The target is LYR motif-containing protein 2, from Mollusca.

Target sequence: MSRRLPKNVMTLERFMLRAEVLKLYKQMLRLVRKIPDQNQRQQLQNFIRQDFELNKSIEDEQAIRMNLMRGKNSMKELERTVNLAQ

Starting nanobody, numbered sequentially along the chain: QVQLQESGGGLVQAGGSLRLTCALSERNITPILEGWFRQPPGKEREFVASLNGIVDTTHYTDSVKGRFTISRDNAENTLYLQMNSLKTEDTAVYYCAAFGYYRGGPDIVPFYWGQGTQVTVSS

All structures and effects on binding here are a prediction model's presumably reasonable guesses, not measurements.

Q: Round 1 makes N52→H and G53→E in the binder's CDR2. What happens?

A: The pair is expected to reduce affinity greatly and is dropped. Binder N52 hydrogen-bonds to target Y25 and D51, and the G53 backbone to target N67. The variant cannot be placed reliably on the target. Larger side chains may disrupt this polar network, but either mutation could be responsible.

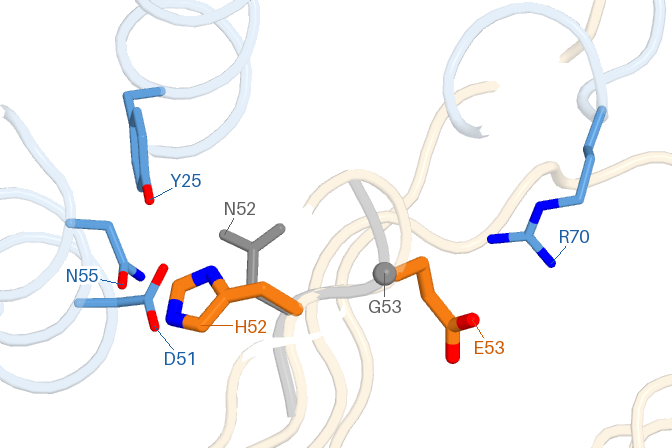
N52→H and G53→E near target Y25, D51, N55 and R70, with old side chains gray, new ones orange and target residues blue. In every panel, a dashed line is a polar contact in that particular model; the discussion ignores those that don't recur across predictions.

Q: What follows from T57→I in CDR2 and P110→G in CDR3?

A: They are expected to enhance affinity greatly, and this becomes the working design. Binder residue 57 trades a hydrogen bond to target N55 for packing against target A63 and I64, a good nonpolar match for isoleucine. Residue 110 only grazes the target, before and after. The whole binder also shifts, bringing its F47 against target Q50 and L54, so the benefit may extend beyond the mutated sites.

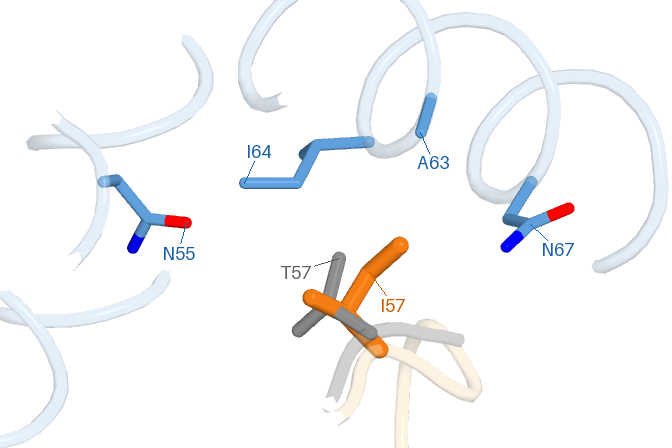
T57→I beside target N55, A63, I64 and N67.

Q: How do Y101→Q and F111→L, both in CDR3, fare?

A: Affinity is expected to fall sharply, so neither is kept. Binder Y101 hydrogen-bonds to target E77 and rests on T81, while binder F111 lies against target Q40, Q43, L44 and F47. The variant has no dependable pose, perhaps because smaller side chains cannot replace the broad aromatic surfaces.

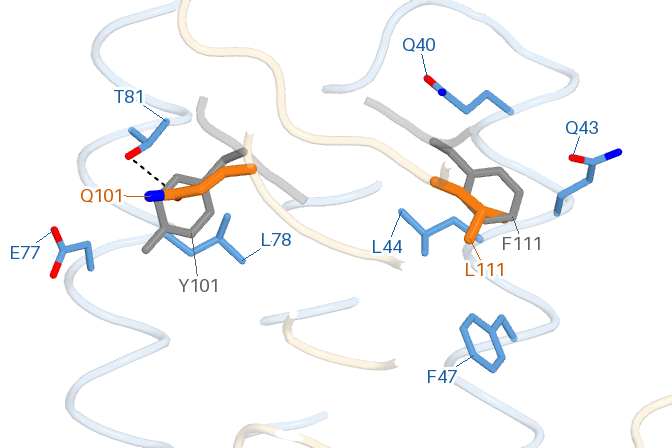
F111→L and Y101→Q with target Q40, Q43, L44, F47, E77 and T81.

Q: Round 4 brings N52→R and I54→L to CDR2. What is the effect?

A: A large reduction in affinity is expected, and the working design stays. Binder R52 keeps the hydrogen bond to target Y25 and adds a salt bridge to D51. However, binder residue 54 moves from target L24 and S74 to E77, and binder V55 loses target L24, I64 and L68. The salt bridge probably cannot repay that lost hydrophobic packing.

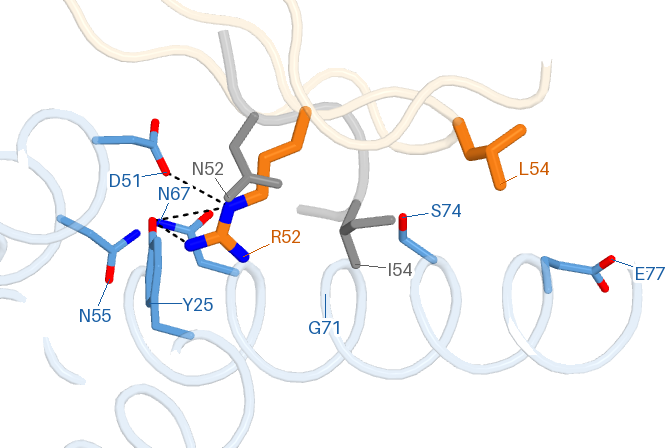
N52→R and I54→L among target Y25, D51, S74 and E77.

Q: What about I32→V, G35→M, I57→L and Y101→H, spread across the CDRs?

A: This set is expected to reduce affinity severely and is discarded. Binder I32 meets target M28, binder I57 covers target A63 and I64, and binder Y101 engages target E77 and T81. Methionine might crowd target F47, which binder G35 brushes, but without a reliable pose the cause remains open.

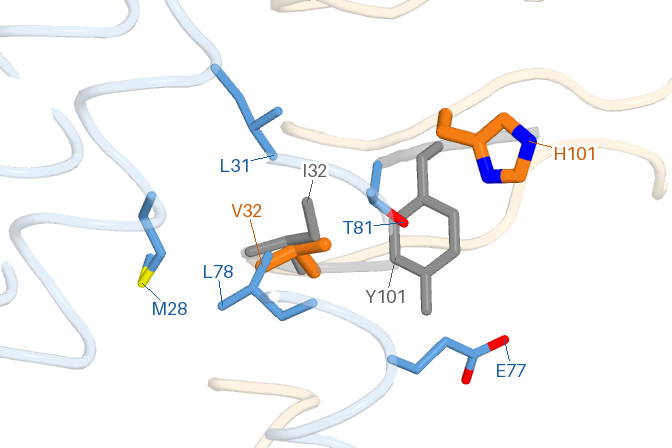
Y101→H and I32→V near target M28, L31, E77 and T81.

Q: Round 6 pairs I57→M with R103→E in CDR3. How does it compare?

A: It is expected to reduce affinity and is set aside. Binder M57 contacts target I58 instead of A63 and I64, and binder V55 again loses its hydrophobic partners. Binder E103 only skims target T81. Lost packing seems the likelier cause, despite a new salt bridge from binder D56 to target R70.

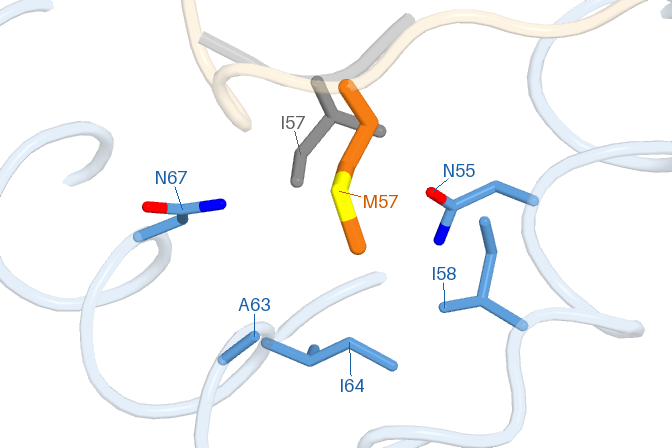
I57→M beside target I58, A63 and I64.

Q: What do I54→A, I57→K, H59→S and Y101→R do together?

A: They are expected to leave affinity about the same, and the working design stands. Binder A54 keeps little contact with target L24, and binder S59 loses target D51 while still bonding to N55. In exchange, binder K57 forms a salt bridge with target D60, and binder R101 lies along target M75 and L78. Gains and losses plausibly cancel.

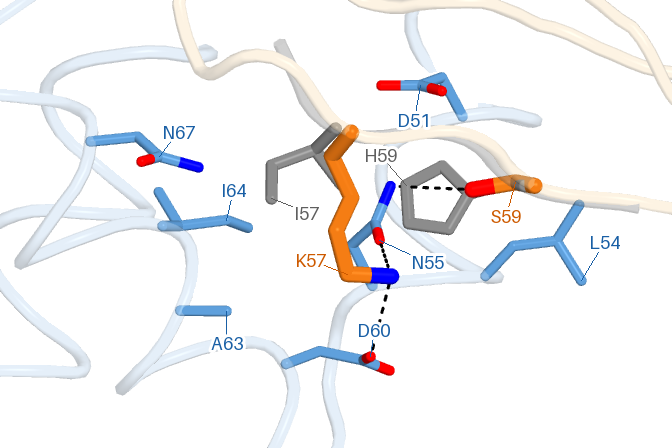
H59→S and I57→K with target D51, L54, N55, D60 and A63.

Q: Round 8 makes L33→H and E34→A in CDR1. What results?

A: Expected affinity drops steeply, and both are rejected. Binder L33 sits among target M28, F47, I48 and D51, whereas binder E34 hardly reaches target F47. No trustworthy pose emerges. Polar histidine may suit this largely hydrophobic site poorly, though the alanine could also contribute.

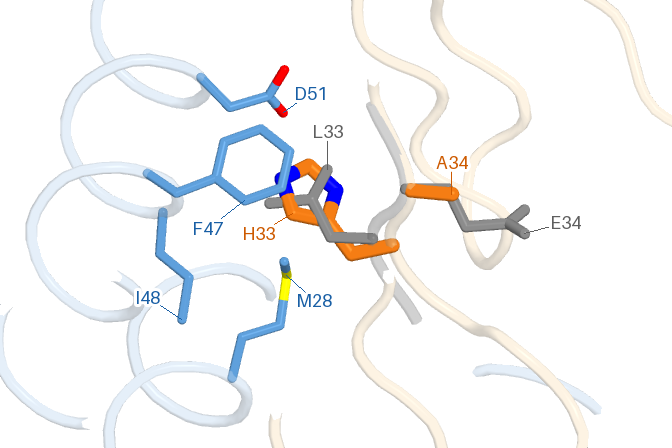
L33→H and E34→A near target M28, F47, I48 and D51.

Q: What if CDR2 receives N52→Y and D56→Y?

A: These are expected to reduce affinity greatly and are not retained. Binder N52 bonds to target Y25, and binder D56 lightly touches target N67. The variant's placement is uncertain. Every larger replacement at binder position 52 has fared badly, suggesting limited room, although none was tested alone.

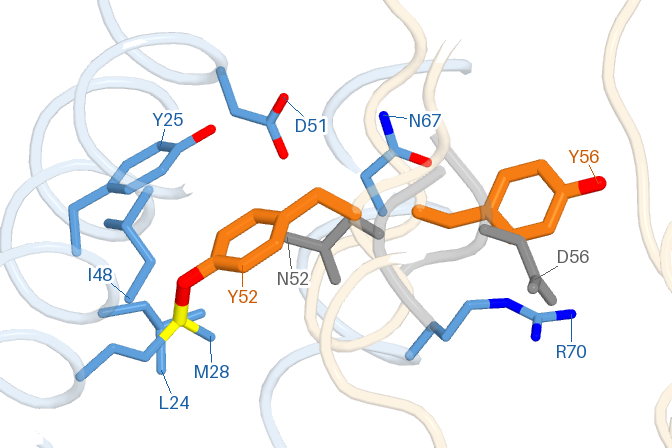
N52→Y and D56→Y with target Y25, D51, N67 and R70.

Q: Round 10 combines I54→V, D56→G, I57→F and D107→G. Where does that lead?

A: The combination is expected to enhance affinity and becomes the working design. Binder V54 nestles among target L24, M28, G71 and M75, and the binder's G56 backbone hydrogen-bonds to target N67. Binder F57 spans target I58 as well as A63 and I64. This closer CDR2 fit apparently outweighs losing the salt bridge between binder D107 and target K34, but no single mutation can take the credit.

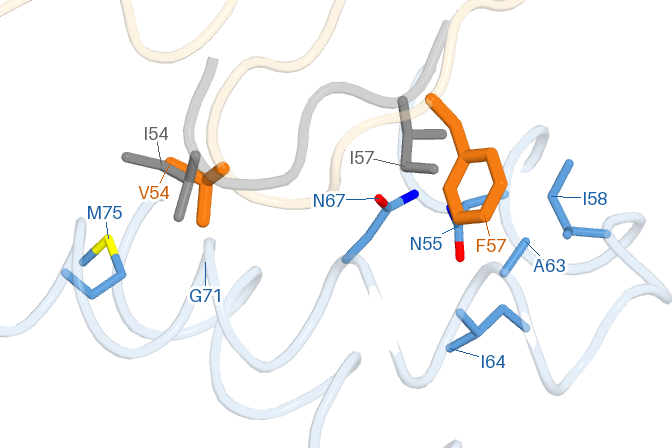
I54→V and I57→F among target I58, A63, I64, G71 and M75.

Q: How does the design respond to F99→Y and G107→R in CDR3?

A: Reduced affinity is expected, so both are dropped. Binder Y99 still contacts target L44 and I48 and adds a hydrogen bond to the target M28 backbone, while binder R107 finds no stable partner. Burying a hydroxyl among nonpolar groups may cost more than the bond returns, but the contacts do not settle it.

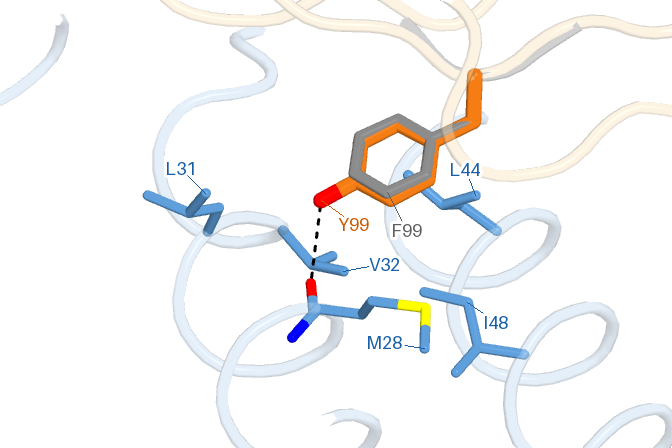
F99→Y beside target M28, L31, L44 and I48.

Q: Round 12 tries G105→N and V109→L in CDR3. What changes?

A: Essentially no change in affinity is expected, and the working design is kept. Binder residue 109 moves from target K34 onto the hydrophobic L31 and I35, while binder residue 105 loses a faint contact with target T81. Any benefit from leucine may be small or offset by the asparagine.

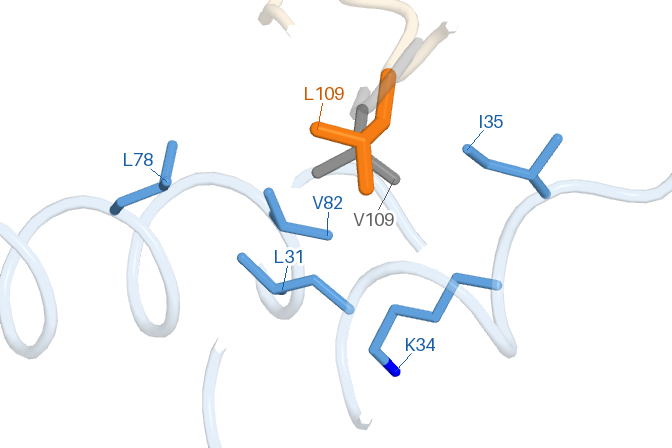
V109→L near target L31, K34 and I35.

Q: What comes of V54→G and F57→W in CDR2?

A: They are expected to reduce affinity sharply and are discarded. Binder W57 reaches widely, touching target V21, N55, I58, A63 and N67, but binder G54 has no side chain to fill the space by target L24, M28 and M75. That vacancy is a plausible cause, although tryptophan's bulk may also matter.

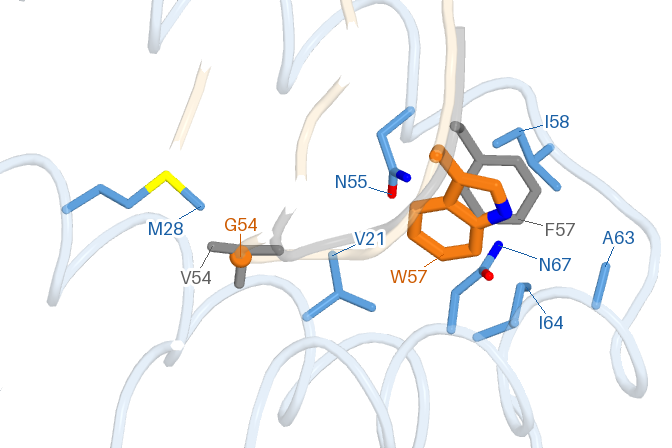
F57→W and V54→G with target V21, M28, N55, I58, A63 and N67.

Q: Round 14 puts R103→L and V109→T into CDR3. How does it do?

A: Affinity is expected to decline, and neither is carried forward. Binder L103 makes no lasting contact. Binder T109 gives up valine's packing against target K34 and merely grazes L31, I35 and V82, nonpolar neighbors that probably offer its hydroxyl little.

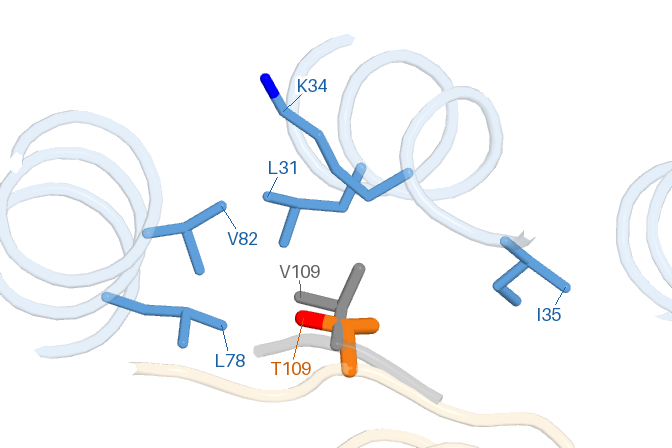
V109→T among target L31, K34, I35 and V82.

Q: And H59→T in CDR2 with R103→K?

A: This pair is expected to reduce affinity, leaving the working design in place. Binder H59 lies against target L54, N55 and I58, whereas the shorter threonine retains only L54. Binder residue 103 is peripheral in both forms, so lost reach at 59 is the likelier explanation. Serine's earlier tolerance there may have depended on the accompanying mutations.

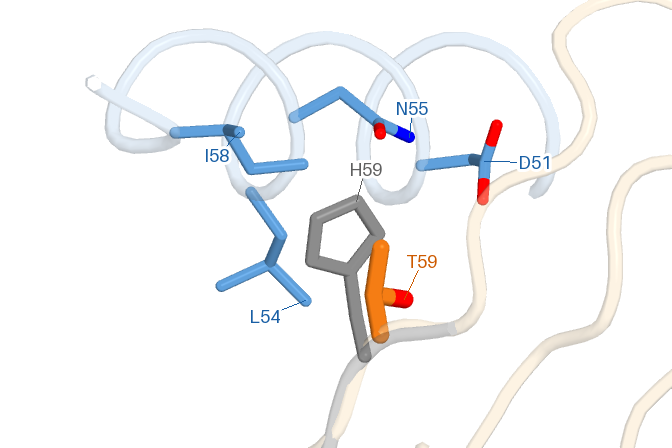
H59→T beside target D51, L54, N55 and I58.

Q: Round 16 makes V54→I, F57→S, V109→P and F111→L. What is the outcome?

A: A large loss of affinity is expected, and the set is rejected. The variant has no convincing pose. Serine removes the ring covering target I58, A63 and I64, leucine removes the one against target L44 and F47, and proline may constrain CDR3. Isoleucine at binder position 54 served in earlier working designs, making it a weaker suspect.

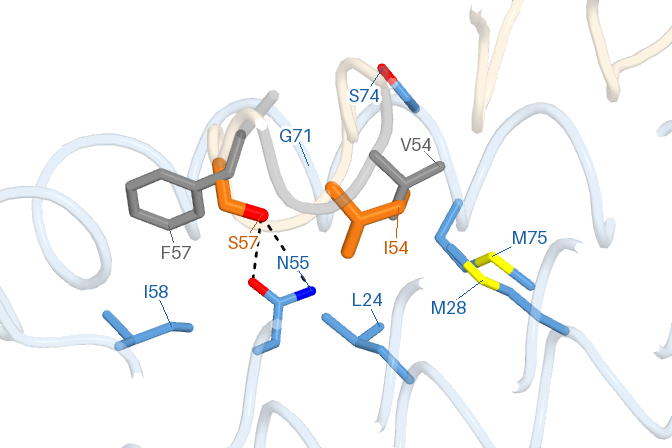
V54→I and F57→S near target L24, M28, I58, G71 and M75.

Q: What does G53→W in CDR2 do alongside V109→L?

A: Together they are expected to enhance affinity, and both are kept. Binder L109 now touches target L31 and V82 as well as K34, and binder H59 gains a hydrogen bond to target D51. Binder W53 has no consistent target contact. Since V109→L was neutral when paired with G105→N, tryptophan may help indirectly by shaping CDR2, but the contacts cannot establish that.

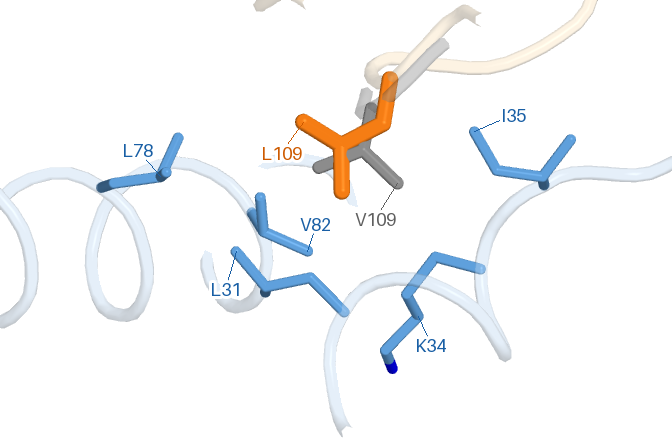
V109→L with target L31, K34, I35, L78 and V82.

The best design overall comes from round 17 and carries G53→W, I54→V, D56→G, T57→F, D107→G, V109→L and P110→G. Together these are expected to enhance affinity greatly over the starting nanobody.

Final sequence: QVQLQESGGGLVQAGGSLRLTCALSERNITPILEGWFRQPPGKEREFVASLNWVVGFTHYTDSVKGRFTISRDNAENTLYLQMNSLKTEDTAVYYCAAFGYYRGGPGILGFYWGQGTQVTVSS

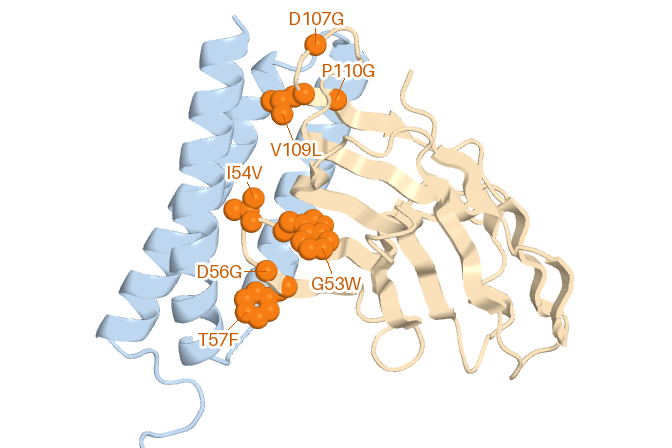
The final complex, with the target pale blue, the binder pale orange and side chains that differ from the start as orange spheres.

The predictions favor a binder that covers the target's helices with well-fitted hydrophobic side chains. In CDR2, that means compact valine at 54 against target L24, M28 and M75, and phenylalanine at 57 over target I58, A63 and I64. Binder L33, F37, F47 and F111 gather around target F47, and binder F99 meets target L44. Binder Y101, I108 and L109 extend the coverage to target L31, L78, T81 and V82.

They also favor a compact polar network: binder S50, N52 and H59 bonding to target D51, with further bonds to target Y25 and N55, and the binder backbone at 55 and 56 bonding to target N67.

Because mutations always came in groups, the cautions are inferences. The predictions argue against enlarging binder N52, removing the side chain at 54, giving up the ring at 111, or adding polarity at 33, 99 or 109. They give little reason to trade hydrophobic packing for an extra salt bridge.